The site on this bacterial DUF5615 domain-containing protein posed a problem of mixed chemistry. Along an exposed strand, positively charged arginines alternated with hydrophobic residues, while the neighbouring helix set a leucine among acidic side chains. A binder had to accommodate opposite charges, nonpolar surface and a polar backbone edge within a small area.

The target sequence was: MKILVDVNLTPRWVGFLGEHGLVAVHWSSLGALNAKDEELLEAAIRGEYVLLTHDQDMGTLLALKQTTQPSVVLLRTSDLRPEVVGPKLVSILNDLREDLQAGALVVVEDERIRLRRLPI

The variants descended from a 63-residue minibinder: QRVENVYLDGMTRSQALAFARREVAAAPDSELEFMPGMGTYTIPERDRDGRLVRRRYIFRDRQ

Structure prediction before any mutation:
Amino acid sequence: MKILVDVNLTPRWVGFLGEHGLVAVHWSSLGALNAKDEELLEAAIRGEYVLLTHDQDMGTLLALKQTTQPSVVLLRTSDLRPEVVGPKLVSILNDLREDLQAGALVVVEDERIRLRRLPI
Amino acid sequence: QRVENVYLDGMTRSQALAFARREVAAAPDSELEFMPGMGTYTIPERDRDGRLVRRRYIFRDRQ
């Protein structure tokens, strides 16, 4: 599984995930920094990425499109720094790998994780 | 939309989470929620009158 890091998350995520054996790219290496959310979703489908984002609107777009891809991991934690939330995120990505490969929205909060299979 | 709570006992956290993931994978419009010490999954079902309800199954960590 490959991870596409949204423009609004630090590019340091790419290095962090790589150190934990997860292939990742940041949107800034693929497209314009002002790209619309729809463009990020389409790129994630084409490249077979799991989209990592902080933007709650991604969940709304998934519901509107009624698609089974891409999987989206939505970070809604109080701290978004890789050194703080990264170990938790790596654990989640490994535990839910099969769900993320089949199509899922995973919402990561400080106190809980929520999982819905696509379409939503 | 009406939500009915159902409590599940007799499983470890690992067993309950694996079961809940299978239930959510099989049921459209379902959700799994988990946190330290407990988890829930919510799926649409039909009650005995045939009406759609959402049932929340609640599980806790076992010792």

All structures and outcomes were computed, so each verdict reflected a prediction about the interface and no laboratory measurement. Each step altered the parent, the best design up to that point.

In the starting model, the binder's second strand lay along the target strand. Binder Leu32 and Phe34 formed backbone hydrogen bonds with target Leu115 and Ile113, respectively, while binder Glu31 and Glu33 formed salt bridges with target Arg114 and Arg112. Binder Met35 also rested against Arg112. From the binder's helix, Arg21 paired with target Asp99, and Ala25 lay against target Arg117.

The first step changed serine 30 to arginine, glutamate 31 to arginine and proline 36 to leucine, and was predicted to diminish binding. The binder's loop residues Ser30 and Pro36 had only grazed the target, whereas Glu31 had lain against target Arg114 and Arg116. The variant could not be placed with confidence. Repulsion between the new arginines and those of the target was a plausible cause, although no change was tested alone.

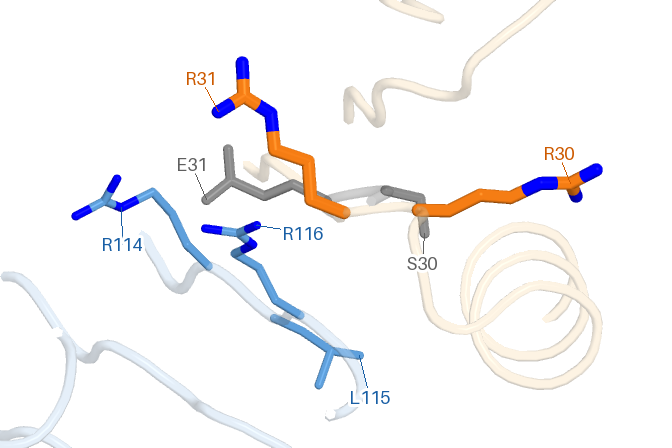
Serine 30 and glutamate 31 to arginine, overlaid on the parent's pose near target Arg114, Leu115 and Arg116, with old side chains in gray, new ones in orange and target residues in blue. Each close-up shows one of several predicted models, with close polar atoms joined by dashes; only those that persist from model to model count as bonds in the text.

Changing arginine 21 to glutamate, glutamate 31 to leucine and proline 36 to valine also scored below the parent. No reliable arrangement emerged, but the changes removed the binder's partners for both target Asp99 and Arg114, and may have set a carboxylate against the acidic helix.

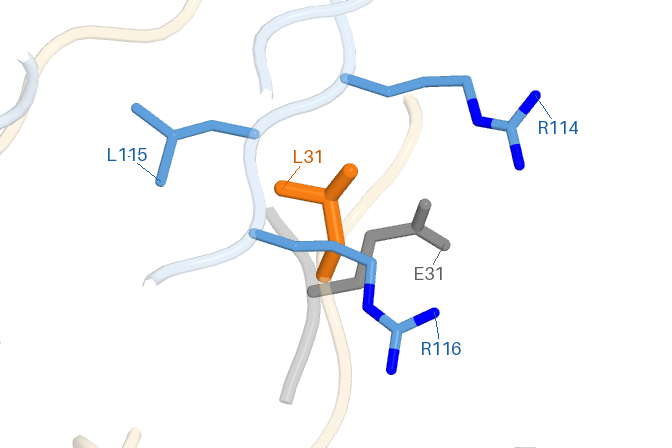
Glutamate 31 to leucine, beside target Arg114, Leu115 and Arg116.

With leucine 32 changed to phenylalanine, the modelled interaction got weaker. The leucine had nestled against target Leu115 while their backbones paired. The variant's position was uncertain, but a larger, rigid ring might have fitted poorly where the strands came so close.

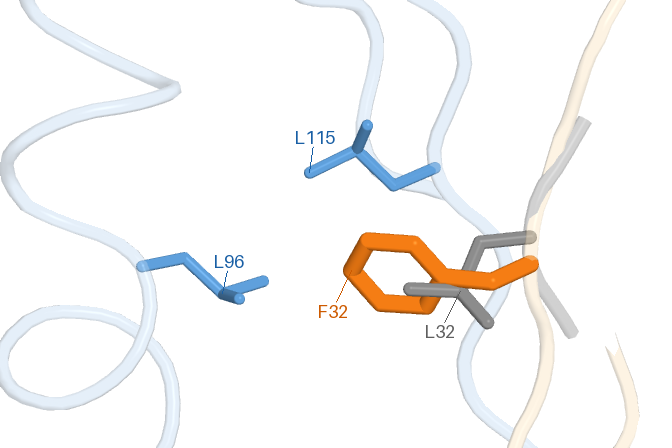
Leucine 32 to phenylalanine, with target Leu96 and Leu115.

The change of glutamate 33 to aspartate brought a predicted loss. Glutamate had stretched along target Arg112 and Arg114, and its replacement left no dependable model of the complex. Because aspartate keeps the charge but is one methylene shorter, reach appeared to matter here.

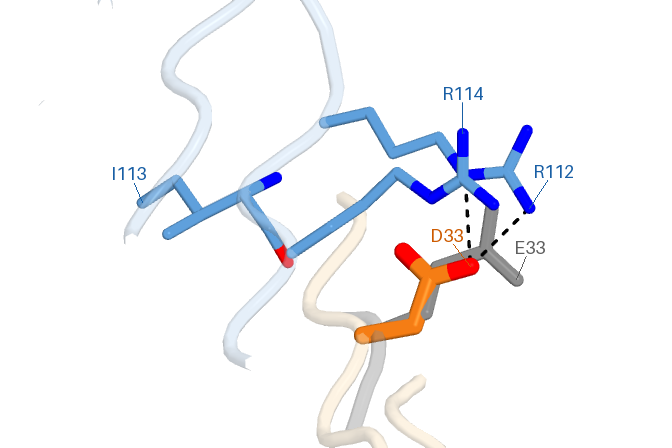
Glutamate 33 to aspartate, with target Arg112, Ile113 and Arg114.

Changing glutamate 33 to glutamine was predicted to boost binding. Glutamine still lay against both target arginines, with a hydrogen bond to Arg112 in place of the salt bridge. Elsewhere, binder Arg21 gained a hydrogen bond to the backbone of target Asp95 and contact with Leu96. Together with the aspartate result, this suggested that a polar side chain of sufficient length mattered more at position 33 than charge alone. The variant became the parent.

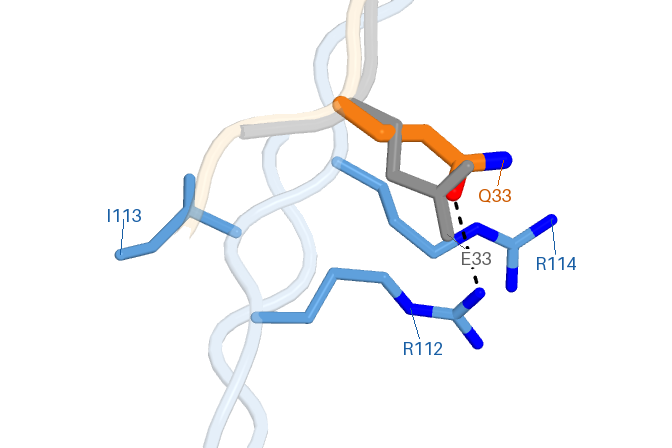
Glutamate 33 to glutamine, with target Arg112, Ile113 and Arg114.

A step changing arginine 21 to lysine and alanine 25 to lysine scored far below this parent. Arg21 had engaged target Asp95, Leu96 and Asp99, while Ala25 had just brushed target Arg117. The variant found no convincing placement. Lysine may have failed to reproduce arginine's broad hydrogen-bonding group at position 21, or been repelled by Arg117 at position 25.

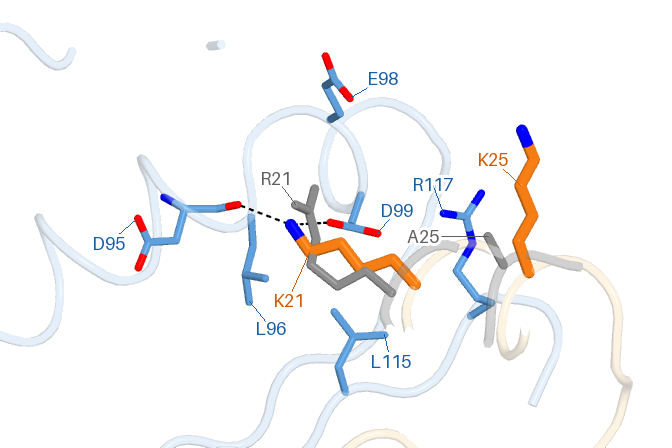
Arginine 21 and alanine 25 to lysine, near target Asp95, Leu96, Asp99 and Arg117.

The modelled interaction got stronger when valine 6 was changed to isoleucine and phenylalanine 34 to isoleucine. Position 6, in the binder's first strand, had no lasting target contact before or after. Ile34 kept the backbone bond to target Ile113 but lost the ring's packing against Leu96 and Ile113, and binder Arg21 lost its hydrogen bond to target Asp95. The contacts therefore did not explain the gain. Both changes were carried forward.

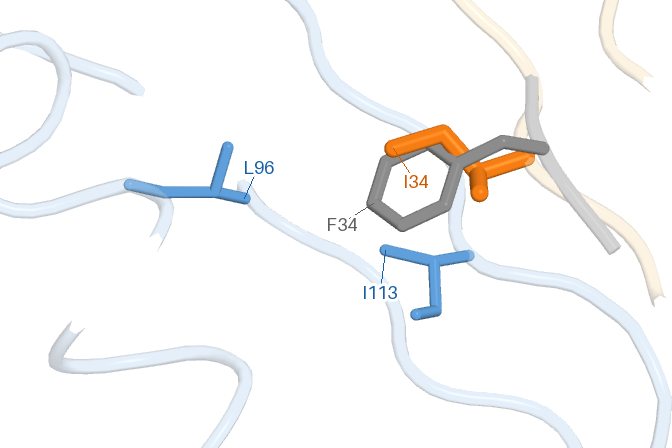
Phenylalanine 34 to isoleucine, with target Leu96 and Ile113.

The variant combining alanine 25 to leucine, glutamate 31 to leucine and leucine 32 to aspartate was predicted to bind far worse. In the parent, Glu31 lay against target Arg114 and Arg116, though now without its salt bridge, and Leu32 against target Leu115. The new contacts could not be established, but the changes inverted the strand's pattern, probably offering a hydrocarbon to the arginines and a charge to the leucine.

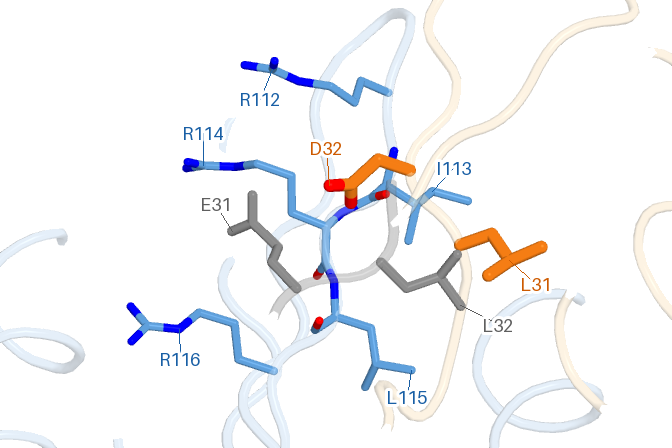
Glutamate 31 to leucine and leucine 32 to aspartate, overlaid on the parent's pose along target Arg112 to Arg116.

A large predicted loss followed the changes of valine 24 to glutamate, glutamate 31 to tryptophan and isoleucine 34 to tyrosine. Val24, in the binder's helix, had made glancing contact with target Leu115 and Arg117, and the other two belonged to the paired strand. Bulky rings on that strand or a charge near Leu115 could have been responsible, but there was no trustworthy structure to distinguish them.

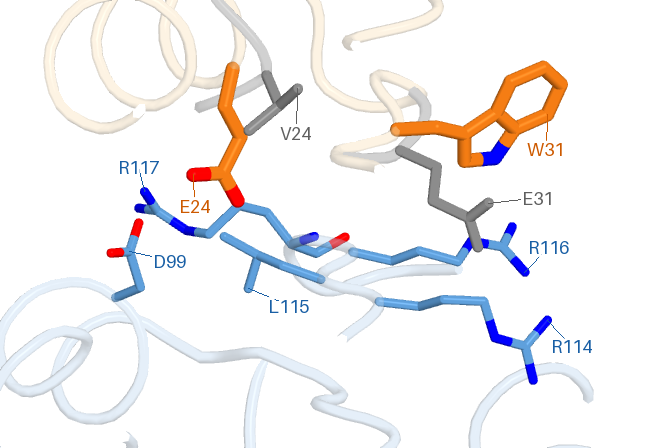
Valine 24 to glutamate and glutamate 31 to tryptophan, overlaid on the parent's pose near target Asp99 and Arg114 to Arg117.

Changing arginine 21 to methionine alone was predicted to diminish binding greatly. Methionine is long and flexible but cannot form the salt bridge that arginine had made with target Asp99, and the binder no longer had a well-defined position. This pointed to the charged tip as an important part of the side chain.

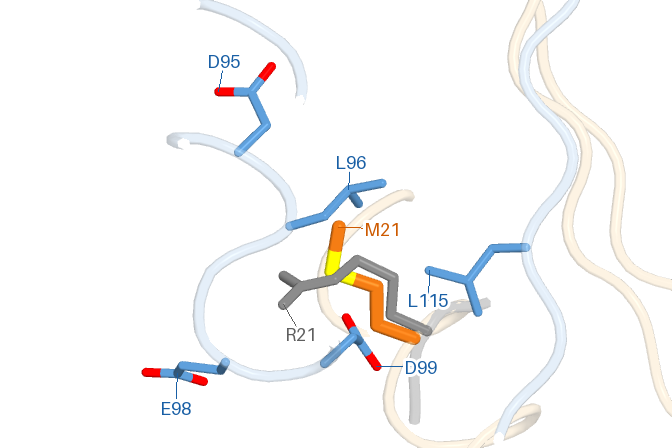
Arginine 21 to methionine, with target Asp95, Leu96, Glu98 and Asp99.

Arginine 21 to asparagine likewise scored far below the parent, and the complex was again unresolved. Asparagine can donate hydrogen bonds but is short and neutral, so polarity alone seemed unable to replace the pairing with target Asp99.

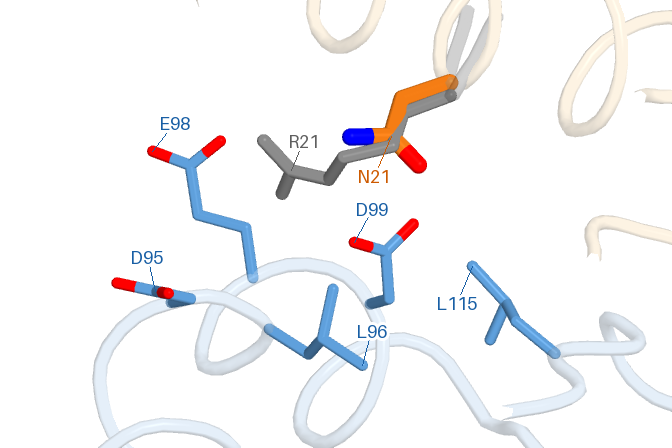
Arginine 21 to asparagine, overlaid on the parent's pose near target Asp95, Leu96, Glu98 and Asp99.

When glutamate 31 and glutamine 33 were both changed to tyrosine, the modelled interaction got much weaker. Between them, the original residues had covered target Arg112, Arg114 and Arg116. Aromatic rings can stack against arginine, but no credible arrangement of that kind appeared, and slender, flexible polar chains may have suited this row better.

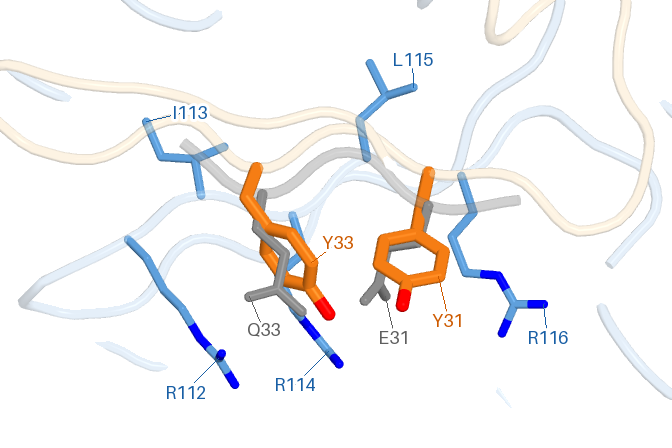
Glutamate 31 and glutamine 33 to tyrosine, along target Arg112 to Arg116.

Changing glutamate 31 to glutamine and methionine 35 to aspartate produced a large predicted loss. The first change removed a negative charge beside target Arg114 and Arg116, and the second shortened a side chain that had rested on Arg112. Either might have been costly, and with the variant's placement in doubt, nothing showed that the aspartate reached Arg112.

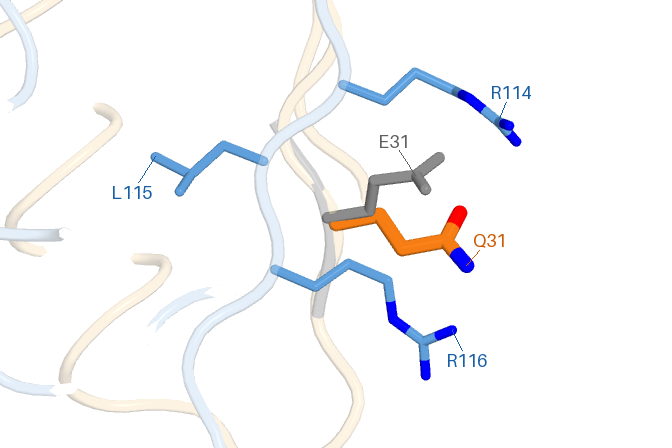
Glutamate 31 to glutamine, overlaid on the parent's pose beside target Arg114, Leu115 and Arg116.

Glutamine 15 to glutamate left predicted binding essentially unchanged. Neither residue at this position in the binder's helix made persistent contact with the target, consistent with the added charge having little effect. The parent was retained.

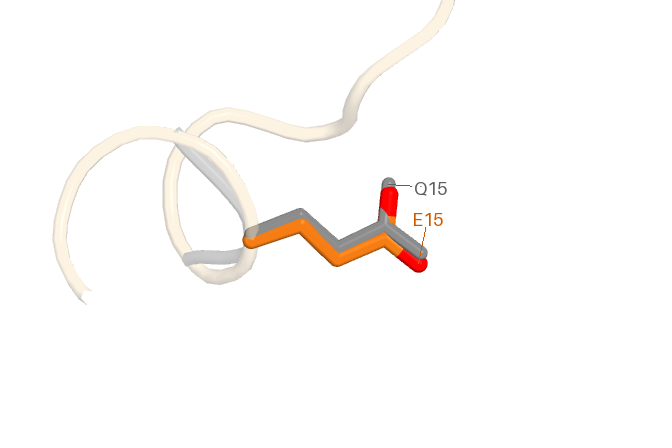
Glutamine 15 to glutamate, with no target residue near enough to be drawn.

With glutamate 31 changed to glutamine and glutamine 33 to glycine, the design was predicted to bind far worse. Glycine removed the side chain that had hydrogen-bonded to target Arg112 and lain against Arg114, and it tends to loosen strands. The binding geometry was left uncertain, and the loss of charge at position 31 could also have contributed.

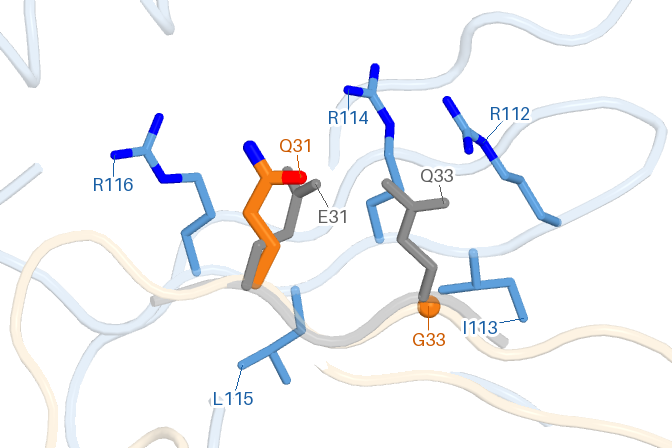
Glutamate 31 to glutamine and glutamine 33 to glycine, along target Arg112 to Arg116.

The pairing of alanine 16 to arginine with glutamine 33 to aspartate scored far below the parent. Ala16, in the binder's helix, had no regular contact with the target, whereas Gln33 had engaged target Arg112 and Arg114. No secure placement was found. The result agreed with the earlier suggestion that aspartate was too short, although an effect of the new arginine could not be excluded.

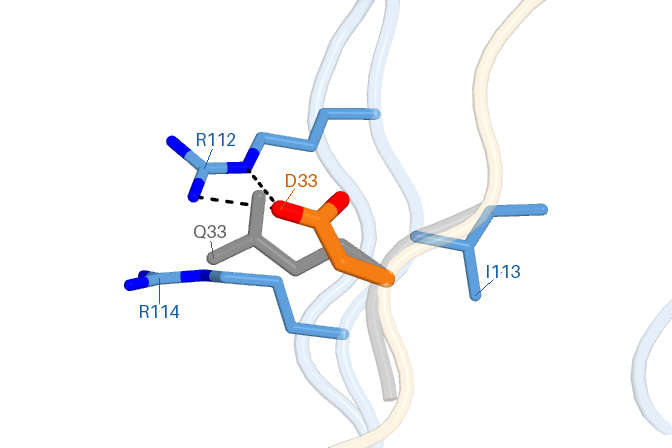
Glutamine 33 to aspartate, with target Arg112, Ile113 and Arg114.

Changing glutamine 33 to glutamate, glycine 39 to isoleucine and threonine 42 to serine gave a large predicted gain. Glu33 restored the salt bridge to target Arg112 and kept contact with Arg114, while binder Arg21 gained a salt bridge to target Glu98. Positions 39 and 42, in the binder's third strand, had no sustained target contact in either design. Since glutamine had earlier scored above glutamate, the restored charge could not simply be given the credit; the third-strand changes may have adjusted the fold that presented the interface. All three changes passed into the new parent.

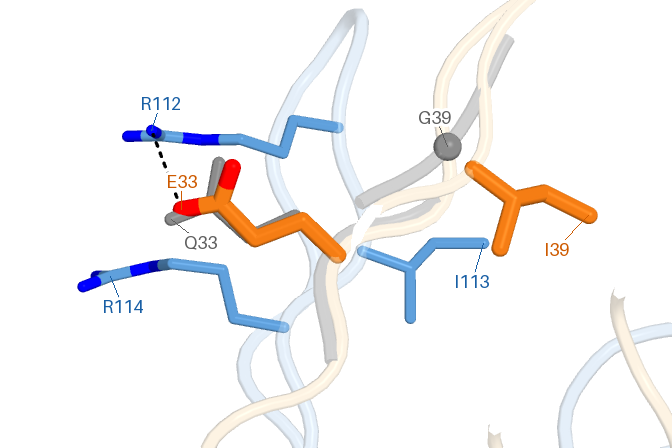
Glutamine 33 to glutamate and glycine 39 to isoleucine, with target Arg112, Ile113 and Arg114.

Arginine 60 to leucine was predicted to diminish binding, and was not kept. Neither side chain at this position in the binder's fourth strand consistently met the target, so the contacts offered no explanation.

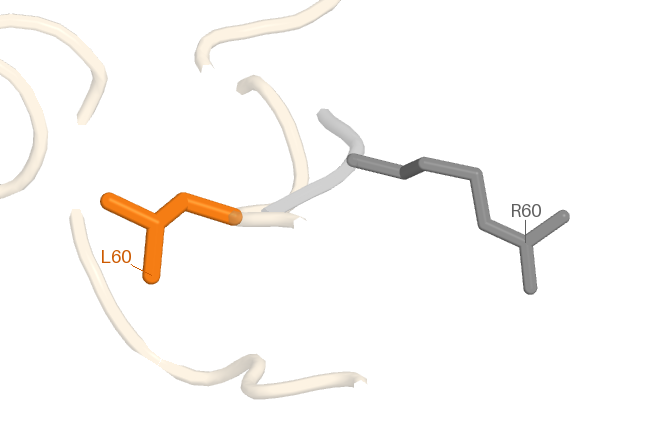
Arginine 60 to leucine, with the parent overlaid on the variant's pose and no target residue near enough to be drawn.

The best design thus differed from the start by valine 6 to isoleucine, phenylalanine 34 to isoleucine, glycine 39 to isoleucine and threonine 42 to serine, with position 33 back at glutamate. It scored far above the start, and its interface was predicted with confidence.

Its sequence was: QRVENIYLDGMTRSQALAFARREVAAAPDSELEIMPGMITYSIPERDRDGRLVRRRYIFRDRQ

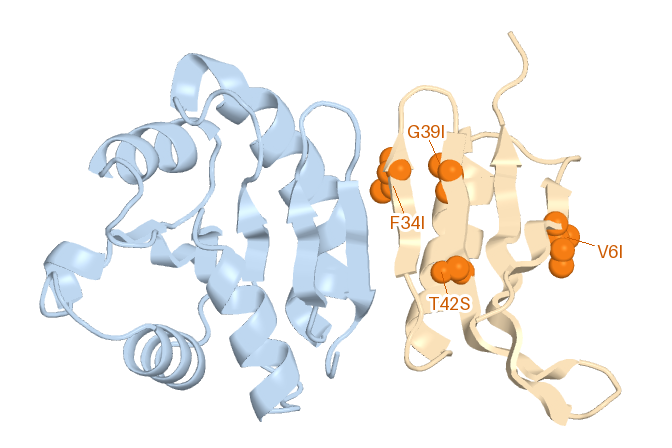
The whole final complex, with the target in pale blue, the binder in pale orange and side chains that differ from the start as orange spheres.

Overall, the predictions favored a binder strand that paired its backbone with target Ile113 and Leu115 and matched the alternating side chains there. On the nonpolar side, this meant leucine rather than phenylalanine at binder position 32, with isoleucine serving at 34. Facing the target's arginines, it meant glutamate at 31, glutamate or glutamine at 33, and methionine at 35, although 31, 34 and 35 were only ever changed alongside other positions. Against the target's acidic helix, the predictions favored arginine at binder position 21, which in the best design touched target Leu96 and bridged to Glu98 and Asp99. They went against variants that replaced this arginine, shortened position 33, removed the acid at 31, or brought new aromatic rings onto the paired strand. Positions away from the interface also deserved care, since a change there could alter predicted binding without any steady contact with the target.